Recognition of Bacterial Ribonuclease 3 by a Helical Minibinder

The target is bacterial ribonuclease 3, an enzyme that cleaves double-stranded RNA: MNVLSAQRVTELEATLGVTIHNPAMFEQALTHRSYLQVANTPDHRSNERLEFLGDSILGMVTAEYLFYNNREVLEGELTKMRSWLVNKKSLAICARAMHLEDFLFLSFSAKQSLQRGNDSMLADALEAIIAAVYVDRGFDEVRKFIVNKLLPIMVKESLVHDTNFKSLLLEDVQSRGHAAPRYVVVLEEGPDHEKQFTVEVYVDDRCIGKGTGRTKKDAEQRAAELGLEHLNRRRERTRRRRHSSNENEAPSH

The starting design is a 63-residue minibinder: MDEDMKALDEMMDKTDLTEEEKAEGRTLMMALKRKFKEGGFSGPIRKFMIPLLVYVILDDRNQ

Predicted complex (target, then binder):
């Protein structure tokens, strides 16, 4: 019932970037309590105990990483950073980015709740997966899984989700001496319920980015993000040549 | 002062990332610097993030 086929184990290994020795631990980690009623399996257990263990492992490994990489930083800042890196929101975003929902064992109603954007089950399952990696592969492997796979995704996706790229682009463009960017809706398509907007962003009458989204605001933010990426290619090359010339004008001369 | 950006570029230059992928990394660093400024974090705290940014870009490429 909540059993991963050999093919699904291979797909999960690719998703997580780890080798799985005991699939049963991962099957339990992927089993939401709502599935126990569906399975009618008296000895089958859901992921709550693994979640409990995984929460502690994630907290400790994250604290360890921050501690050793920030030796002159005060405890208050370390605590703020750990809270920013590790919370239910960031875990859910990470789990969604890895498509972990495709592996969950859920009741029909729980699956509908997930499809409506209720992501708490994903955060819990990711913590349970952390515990499964620990039990299956030991501490060194779970440390590498957290630091080399999970934390990078959590950082990137949280930054992308929370950053006002329109504001960031405005600052960058003005620092280069240009007028404020202009945003133009160039395409609006799809049914009212599922509208898609395409927006282009212009600096000095040149299109520097193009983005899509379900709202004009989302499309503008995506266009700004991509426009900034475009500028970070050109600006870096030009700056390196000019910077080399300017080093001969240091004050010590 | 772009010490963070220089450190990021130095680490990315040790990889085979394309200029397009490196531009993504620089954009993420700009976003990170904005987030840290708004949160009142010190400058040194950002340096632990450089390997994480490189790791995510390398991981995305290999997907």
């Amino acid at each position: 019932m909540n059993v991963l086929s050999a093919q699904r184990v291979t797909e999960l290994e690719a998703t997580l970037g780890v080798t799985i020795h005991n699939p049963a631990m991962f099957e339990q980690a992927l089993t939401h309590r709502s599935y126990l009623q569906v399975a009618n399996t008296p000895d089958h257990r859901s992921n709550e105990r693994l979640e409990f263990l995984g929460d502690s492992i994630l907290g400790m490994v994250t604290a360890e990483y921050l501690f050793y990489n920030n030796r002159e930083v005060l405890e208050g800042e370390l605590t703020k950073m750990r809270s920013w890196l590790v919370n239910k929101k960031s875990l859910a975003i990470c789990a969604r980015a890895m498509h972990l929902e495709d592996f969950l064992f859920l009741s029909f109603s729980a699956k509908q709740s997930l499809q409506r954007g209720n992501d708490s089950m994903l955060a819990d399952a990711l913590e349970a997966i952390i515990a499964a990696v620990y039990v299956d592969r030991g501490f060194d492997e779970v440390r590498k899984f957290i630091v080399n796979k999970l934390l990078p995704i959590m950082v990137k996706e949280s930054l992308v989700h929370d950053t006002n790229f329109k504001s960031l682009l405005l600052e960058d463009v003005q620092s280069r001496g240009h007028a404020a960017p202009r945003y133009v809706v160039v395409l609006e398509e799809g049914p009212d319920h599922e509208k898609q907007f395409t927006v282009e962003v212009y600096v000095d009458d040149r299109c520097i980015g193009k983005g899509t989204g379900r709202t004009k605001k989302d499309a503008e933010q995506r266009a700004a993000e991509l426009g900034l990426e475009h500028l970070n290619r050109r600006r870096e090359r030009t700056r390196r040549r000019r910077h080399s010339s300017n080093e001969n004008e240091a004050p010590s001369h | 002062m772009d010490e963070d950006m220089k450190a990021l570029d130095e680490m990315m230059d040790k990889t085979d990332l394309t200029e397009e992928e490196k531009a993504e990394g620089r954009t993420l660093m700009m976003a990170l610097k904005r987030k840290f400024k708004e949160g009142g974090f010190s400058g040194p705290i950002r340096k632990f993030m450089i390997p994480l940014l490189v790791y995510v870009i390398l991981d995305d490429r290999n997907q």

The site is largely helical, with hydrophobic patches bordered by charges. The binder's second helix lays Thr27, Met30, Ala31 and Leu32 across a target surface that includes Leu159, Phe165 and Leu228, while its Glu24 and Arg34 form salt bridges with target Lys156 and Glu171, respectively. The following loop meets target Glu77, Lys80 and Met81. The third helix runs past target Tyr65 and Pro152 and presents Asp59 and Asp60 to target Lys149 and Lys156.

All structures and binding outcomes here are in silico predictions from a model, not measurements. Each mutant is made from the best design so far, called the baseline, and compared with it. Mutations are always in the binder, and the target residues discussed are all numbered 65 or higher.

1. Between the starting design and the Arg26Thr/Thr27Leu/Arg34Asn/Ile45Gly mutant, the better predicted binder is the starting design, by far. In the second helix, Thr26 and Leu27 still touch the target but lack the earlier hydrogen bonds to its Asn232. Asn34 rests on target Leu168 without arginine's hydrogen bond to Ser167 or salt bridge to Glu171, and Gly45 gives up the loop's packing on target Asn70 and Val73. The lost polar bonds are a plausible cause, although no single mutation can be blamed. The baseline stands.

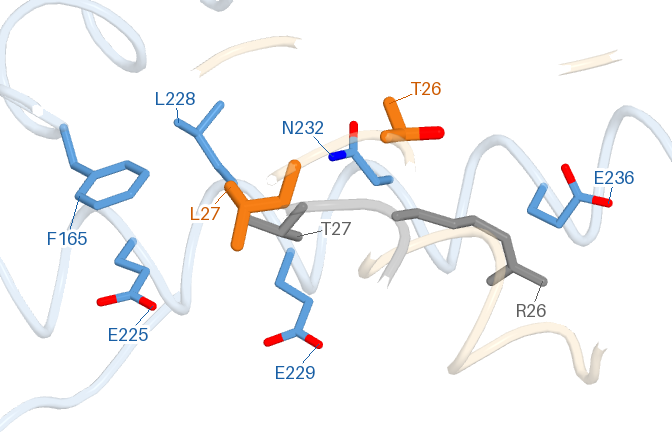
Thr27Leu and Arg26Thr, with old side chains in gray and new ones in orange, near target Phe165, Leu228, Glu229 and Asn232 in blue. Throughout, dashed lines are the polar contacts of just the one model drawn; the text follows the consensus of the predictions, so the two can differ.

2. As a result of Val56Ala, predicted affinity increases. Valine at this third-helix position lies against target Pro152, Ile153 and Lys156. Alanine keeps Pro152 and Lys156 while releasing Ile153, and nearby binder Asp59 gains packing against target Lys149. A smaller side chain may let the helix seat more comfortably, and alanine also suits helical geometry better than β-branched valine does. This mutant becomes the baseline.

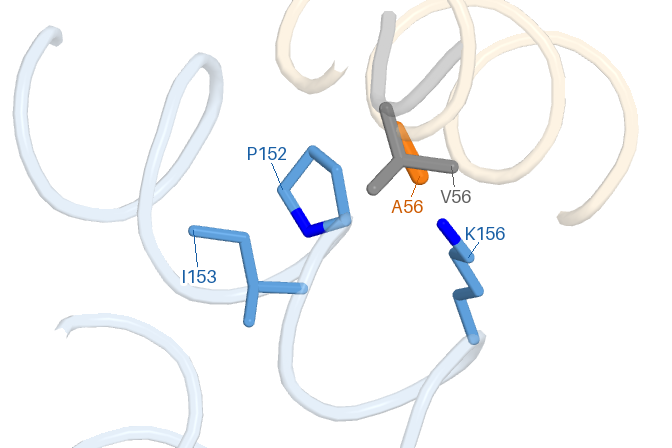
Val56Ala beside target Pro152, Ile153 and Lys156.

3. The model indicates that Lys22Val leaves the interface about as strong as before. Position 22 is in the second helix, but neither lysine nor valine makes a lasting contact with the target, which probably explains why the charge is dispensable. Elsewhere, the salt bridge from binder Glu20 to target Arg233 disappears at no evident cost. The mutation is not carried forward.

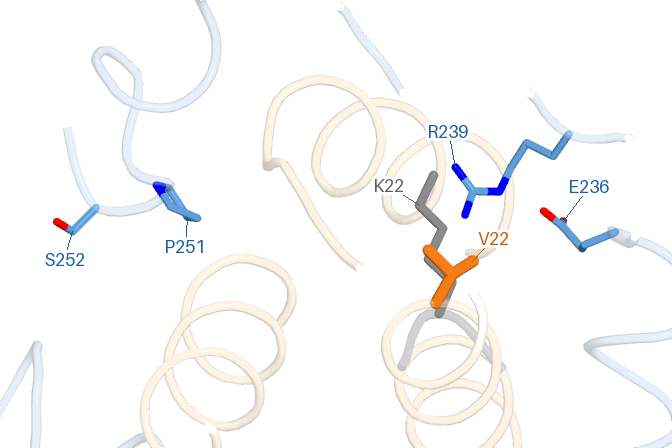
Lys22Val with target Glu236, Arg239, Pro251 and Ser252.

4. What Ile45Ser does to predicted binding is leave it essentially as it is. In the current baseline this loop residue leans on target Met81, and serine preserves the contact despite being smaller and polar. A large hydrophobic side chain therefore seems unnecessary here. The baseline keeps Ile45.

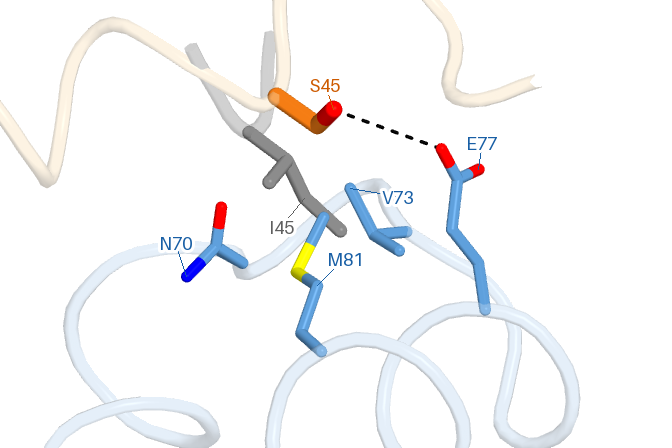
Ile45Ser with target Asn70, Val73, Glu77 and Met81.

5. For Lys22Arg/Phe36Met/Gly39Tyr/Ala56Val, the prediction is a severe impairment. Arg22 gains a salt bridge to target Glu236 but also approaches the like charges of Arg239 and Arg240. Met36, in the second helix, retains target Trp84 and loses Met81, while Tyr39 keeps the loop's backbone hydrogen bond to target Lys80 and adds packing on Trp84. Val56 touches the same residues as alanine, yet it reverses the favorable change of mutant 2 and so probably contributes to the decline. None of these mutations is kept.

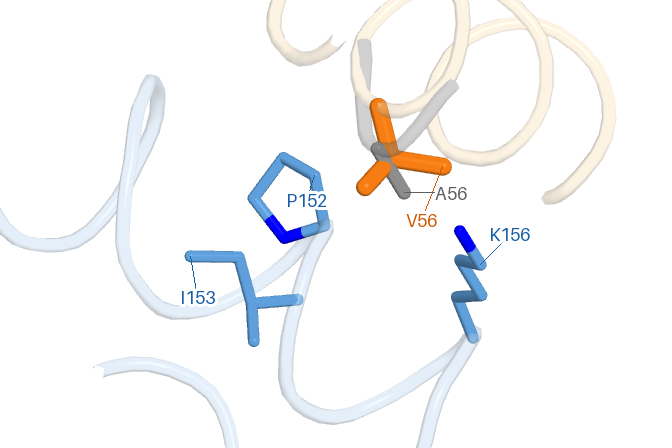
Ala56Val beside target Pro152, Ile153 and Lys156.

6. Of the baseline and the Leu32Pro/Phe36Met/Leu52Phe/Asp59His mutant, the baseline is predicted to bind far better. In the baseline, Leu32 contacts target Leu159, Phe36 meets Met81 and Trp84, Leu52 sits among Tyr65, Leu151 and Pro152, and Asp59 pairs with Lys149. The mutant cannot be placed reliably on the target, so its contacts are unknown. Proline, which lacks the amide hydrogen needed within a helix, is a reasonable suspect, though a bulkier residue at 52 could also interfere. The baseline is unchanged.

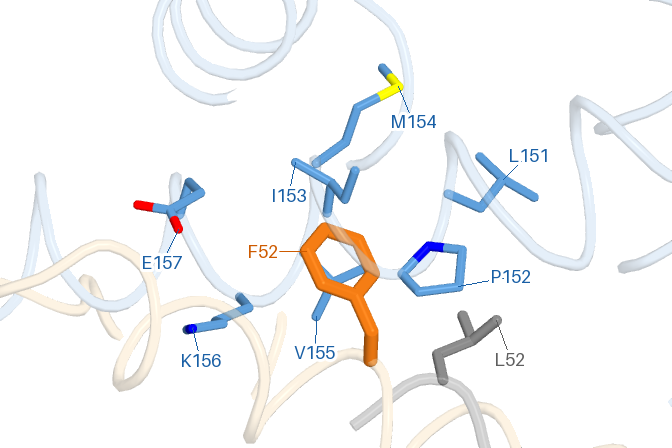
Leu52Phe, with the mutant superimposed on the earlier design's pose, near target Leu151, Pro152, Val155 and Lys156.

7. With Arg26Lys, computed affinity holds. Arginine in this second-helix position donates a hydrogen bond to the backbone of target Asn232 but lies near positively charged Arg234. Lysine still touches Asn232, exchanges the hydrogen bond for a salt bridge to target Glu236, and finds its own like-charged neighbor in Arg239. The two arrangements appear roughly equivalent, and Arg26 stays.

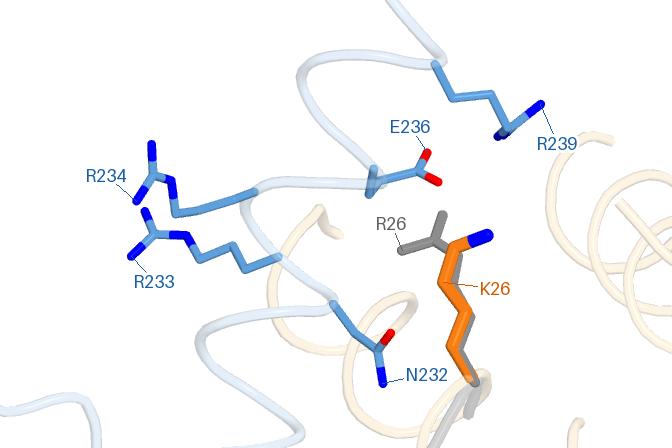
Arg26Lys with target Asn232, Arg234, Glu236 and Arg239.

8. According to the model, Asp13Lys leaves the strength of the interface intact. Neither side chain engages the target consistently from this position in the first helix, which may be why even a charge reversal is tolerated. As in mutant 3, binder Glu20 loses its salt bridge to target Arg233 without apparent penalty. The baseline retains Asp13.

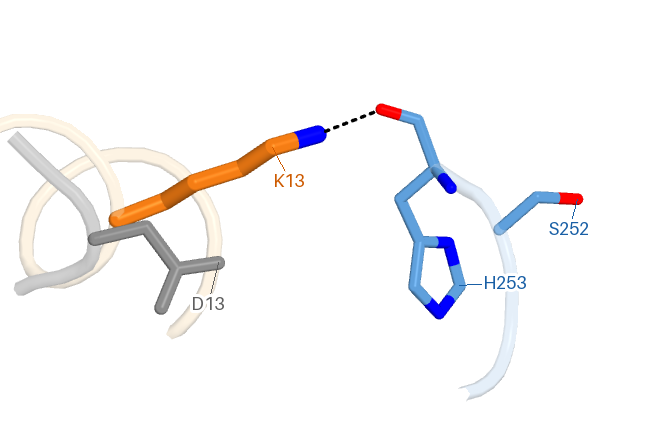
Asp13Lys with target Ser252 and His253.

9. The expected effect of Thr15His/Asp16Gly/Thr18Asn/Glu19Asp is to leave binding much as it is. Positions 15, 16 and 18 lie in the loop before the second helix and have no stable target partner before or after mutation. Glu19 lies against target Arg233 and Arg234 and hydrogen-bonds to the latter's backbone, and the shorter aspartate loses all of this. These peripheral contacts seem to contribute little, unless the loop changes compensate. The set is not adopted.

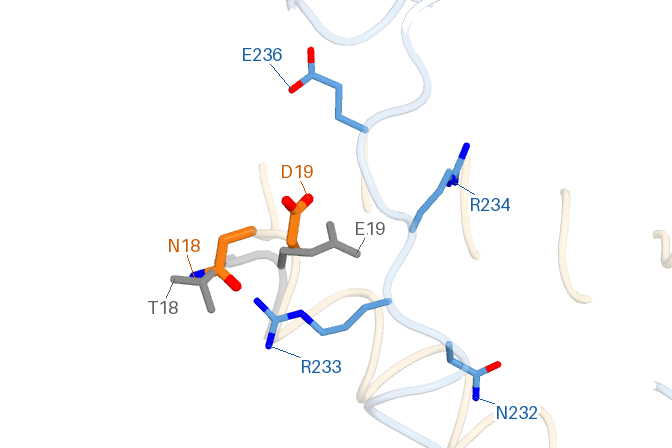
Glu19Asp and Thr18Asn with target Asn232, Arg233, Arg234 and Glu236.

10. On this target, Ala23Leu/Ile45Lys/Met49Arg/Asp60Gln is modelled as a large impairment. Met49, in the third helix, nestles against target Trp84, Leu85 and Val155, whereas arginine finds no stable contact. Gln60 replaces the salt bridge to target Lys156 with a hydrogen bond and packing. Leu23 keeps target Arg233 but loses Glu229 and Asn232, and residue 45 moves from target Met81 to Val73. Offering a charge to a hydrophobic patch is a likely cause, although Met49Arg is not tested alone. The baseline stands.

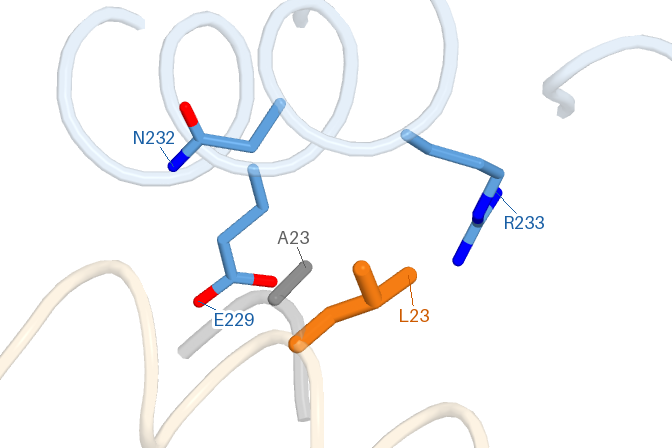
Ala23Leu with target Glu229, Asn232 and Arg233.

11. Of the two designs, the baseline and the Asp59His mutant, neither is predicted to be the clearly better binder. Aspartate, late in the third helix, forms a salt bridge with target Lys149. Histidine instead lies against the adjacent Asn148 and hydrogen-bonds to its backbone. One interaction may offset the other, which suggests that a negative charge is optional here. The mutation is not kept.

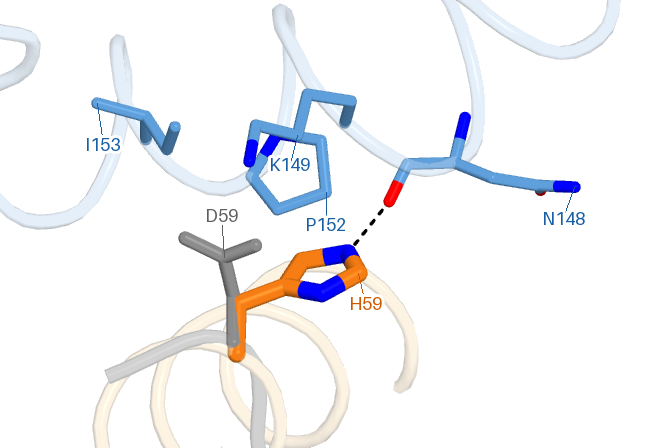
Asp59His with target Asn148, Lys149, Pro152 and Ile153.

12. As a result of Asp9Gln/Ala31Gln/Ser42Lys/Phe48Tyr, predicted affinity falls sharply. Gln9 loses the first helix's salt bridge to target Arg234. Ala31 fits against target Thr163, whereas the longer glutamine only grazes that area. In the loop, Lys42 keeps the backbone hydrogen bond to target Glu77 but loses the one from serine's hydroxyl, while Tyr48 reproduces the contacts of phenylalanine. Since mutants 4 and 7 lose the Asp9 bridge harmlessly, positions 31 and 42 are likelier culprits, though an effect of the tyrosine hydroxyl cannot be excluded. The set is discarded.

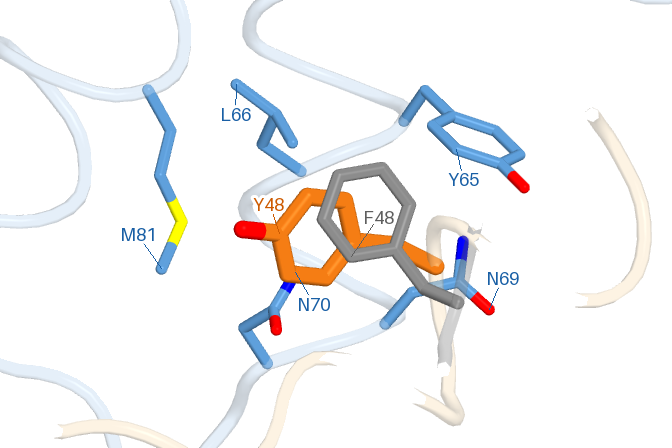
Phe48Tyr among target Tyr65, Leu66, Asn69, Asn70 and Met81.

13. The model indicates that Ile45Ser/Lys47Arg/Phe48Met/Asp59Met strengthens the interface. The binder shifts on the target. Met48 leaves phenylalanine's site at target Tyr65, Leu66, Asn70 and Met81 for Val73 and Glu77, and Ser45 trades packing on Met81 for a backbone hydrogen bond to Glu77. Met59 exchanges the Lys149 salt bridge for packing on target Asn148 and Pro152, while position 47 remains without a steady partner. In the second helix, Leu28 and Ala31 gain contact with target Leu159 and Phe165, respectively. The benefit may come from this overall reseating; Ile45Ser alone is neutral in mutant 4, and the others are not isolated. All four mutations enter the baseline.

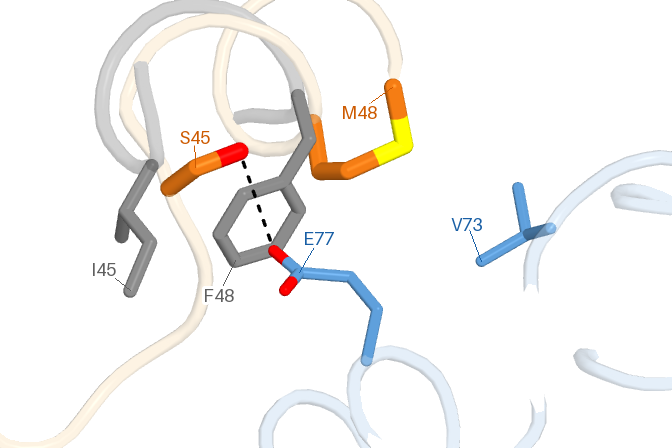
Phe48Met and Ile45Ser near target Val73 and Glu77, with the old binder superimposed on the new pose.

14. What Pro44Gln does to modelled binding is leave it about the same. The loop proline rests on target Lys80, Met81 and Trp84, whereas glutamine merely brushes Asn70, Glu72 and Val73. The binder shifts again, losing some second-helix contacts and gaining others, such as Met30 against target Leu168. These changes may cancel, but the contacts alone do not explain the tolerance. Pro44 stays.

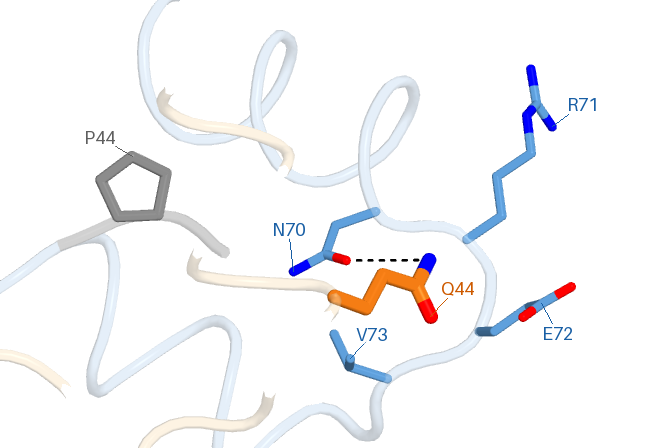
Pro44Gln near target Asn70, Arg71, Glu72 and Val73, with the old binder superimposed on the new pose.

15. For Glu20Phe/Glu24Leu/Arg34Val/Met48Ile, the predicted outcome is impairment. Phe20 touches target Arg233 as glutamate does. Leu24 removes a like-charge approach to target Glu229 but sacrifices the salt bridge to Lys156, and Val34 keeps target Leu168 while losing the bonds to Ser167 and Glu171. Ile48 returns to the surface around target Tyr65. Hydrophobic packing seems a poor substitute for the second helix's charge pairs, a reading consistent with mutant 1, although neither mutant isolates the effect. The baseline is retained.

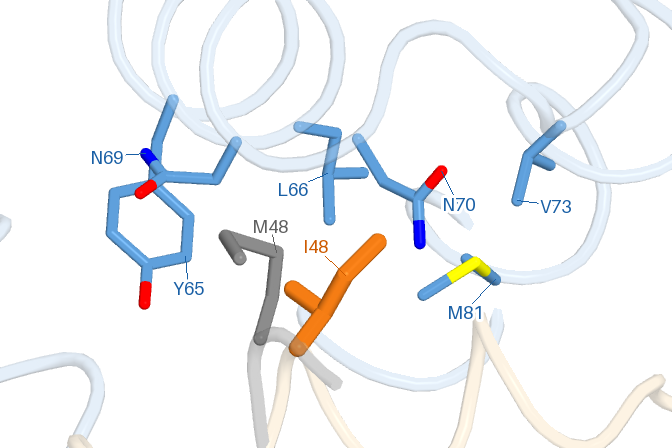
Met48Ile near target Tyr65, Asn69, Asn70 and Met81, with the old binder superimposed on the new pose.

16. After Glu20Asp, expected affinity holds. Glutamate, early in the second helix, simply lies against target Arg233, whereas aspartate forms a salt bridge with it. Meanwhile binder Asp9 loses its bridge to target Arg234. Ion pairs at this margin again appear to matter little, perhaps because water competes for the charges. The mutation is not carried forward.

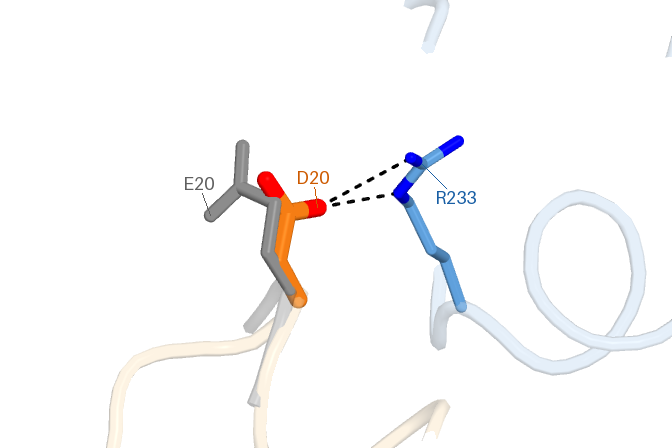
Glu20Asp beside target Arg233.

17. In the model, Glu19Asp leaves the interface about equally strong. The shorter side chain gives up target Arg233 and Arg234 and pairs with Arg240, at the price of lying against negatively charged Glu236. Together with mutant 9, this suggests that binding depends on no particular partner for position 19. The baseline keeps Glu19.

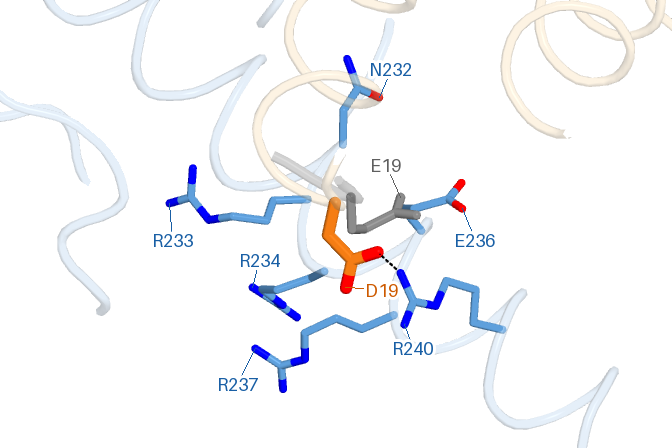
Glu19Asp with target Arg233, Arg234, Glu236 and Arg240.

The best design overall is mutant 13, which carries Ile45Ser/Lys47Arg/Phe48Met/Val56Ala/Asp59Met relative to the start. It is predicted to bind better than the starting design, and its interface is modelled with confidence.

Final sequence: MDEDMKALDEMMDKTDLTEEEKAEGRTLMMALKRKFKEGGFSGPSRRMMIPLLVYAILMDRNQ

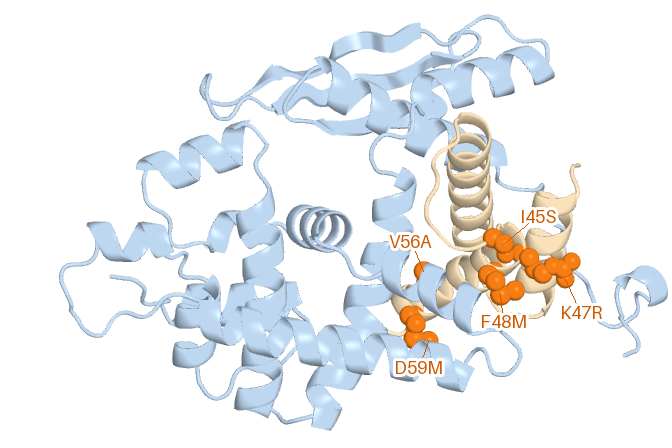
The whole final complex, with the target in pale blue, the binder in pale orange and the side chains that differ from the start as orange spheres.

The predictions favor a second helix that combines hydrophobic packing with polar anchors. Binder Leu28 and Leu32 cover target Leu159, Met30 meets Leu228, and the small Ala31 fits against Thr163 and Phe165. Around them, binder Thr27 hydrogen-bonds to target Asn232, Lys35 to His161 and Thr163, and the long, positive Arg34 reaches Ser167 and Glu171. Acidic residues at binder positions 24 and 60 engage target Lys156 from both helices.

In the loop and third helix, the predictions favor hydrophobic Met49 against target Trp84, aromatic Tyr55 against Tyr65 and Leu151, and Ser45, Arg47, Met48 and Met59 as a set. Alanine over valine at 56 is the only gain traced to a single mutation. Binder positions 13, 19, 20, 22, 26 and 44 tolerate the substitutions tried but gain nothing from them. The changes to avoid, all inferred from combined mutations, are proline within the second helix, a charge at 49, a long polar side chain at 31, and removal of the polar anchors at 24, 27 and 34.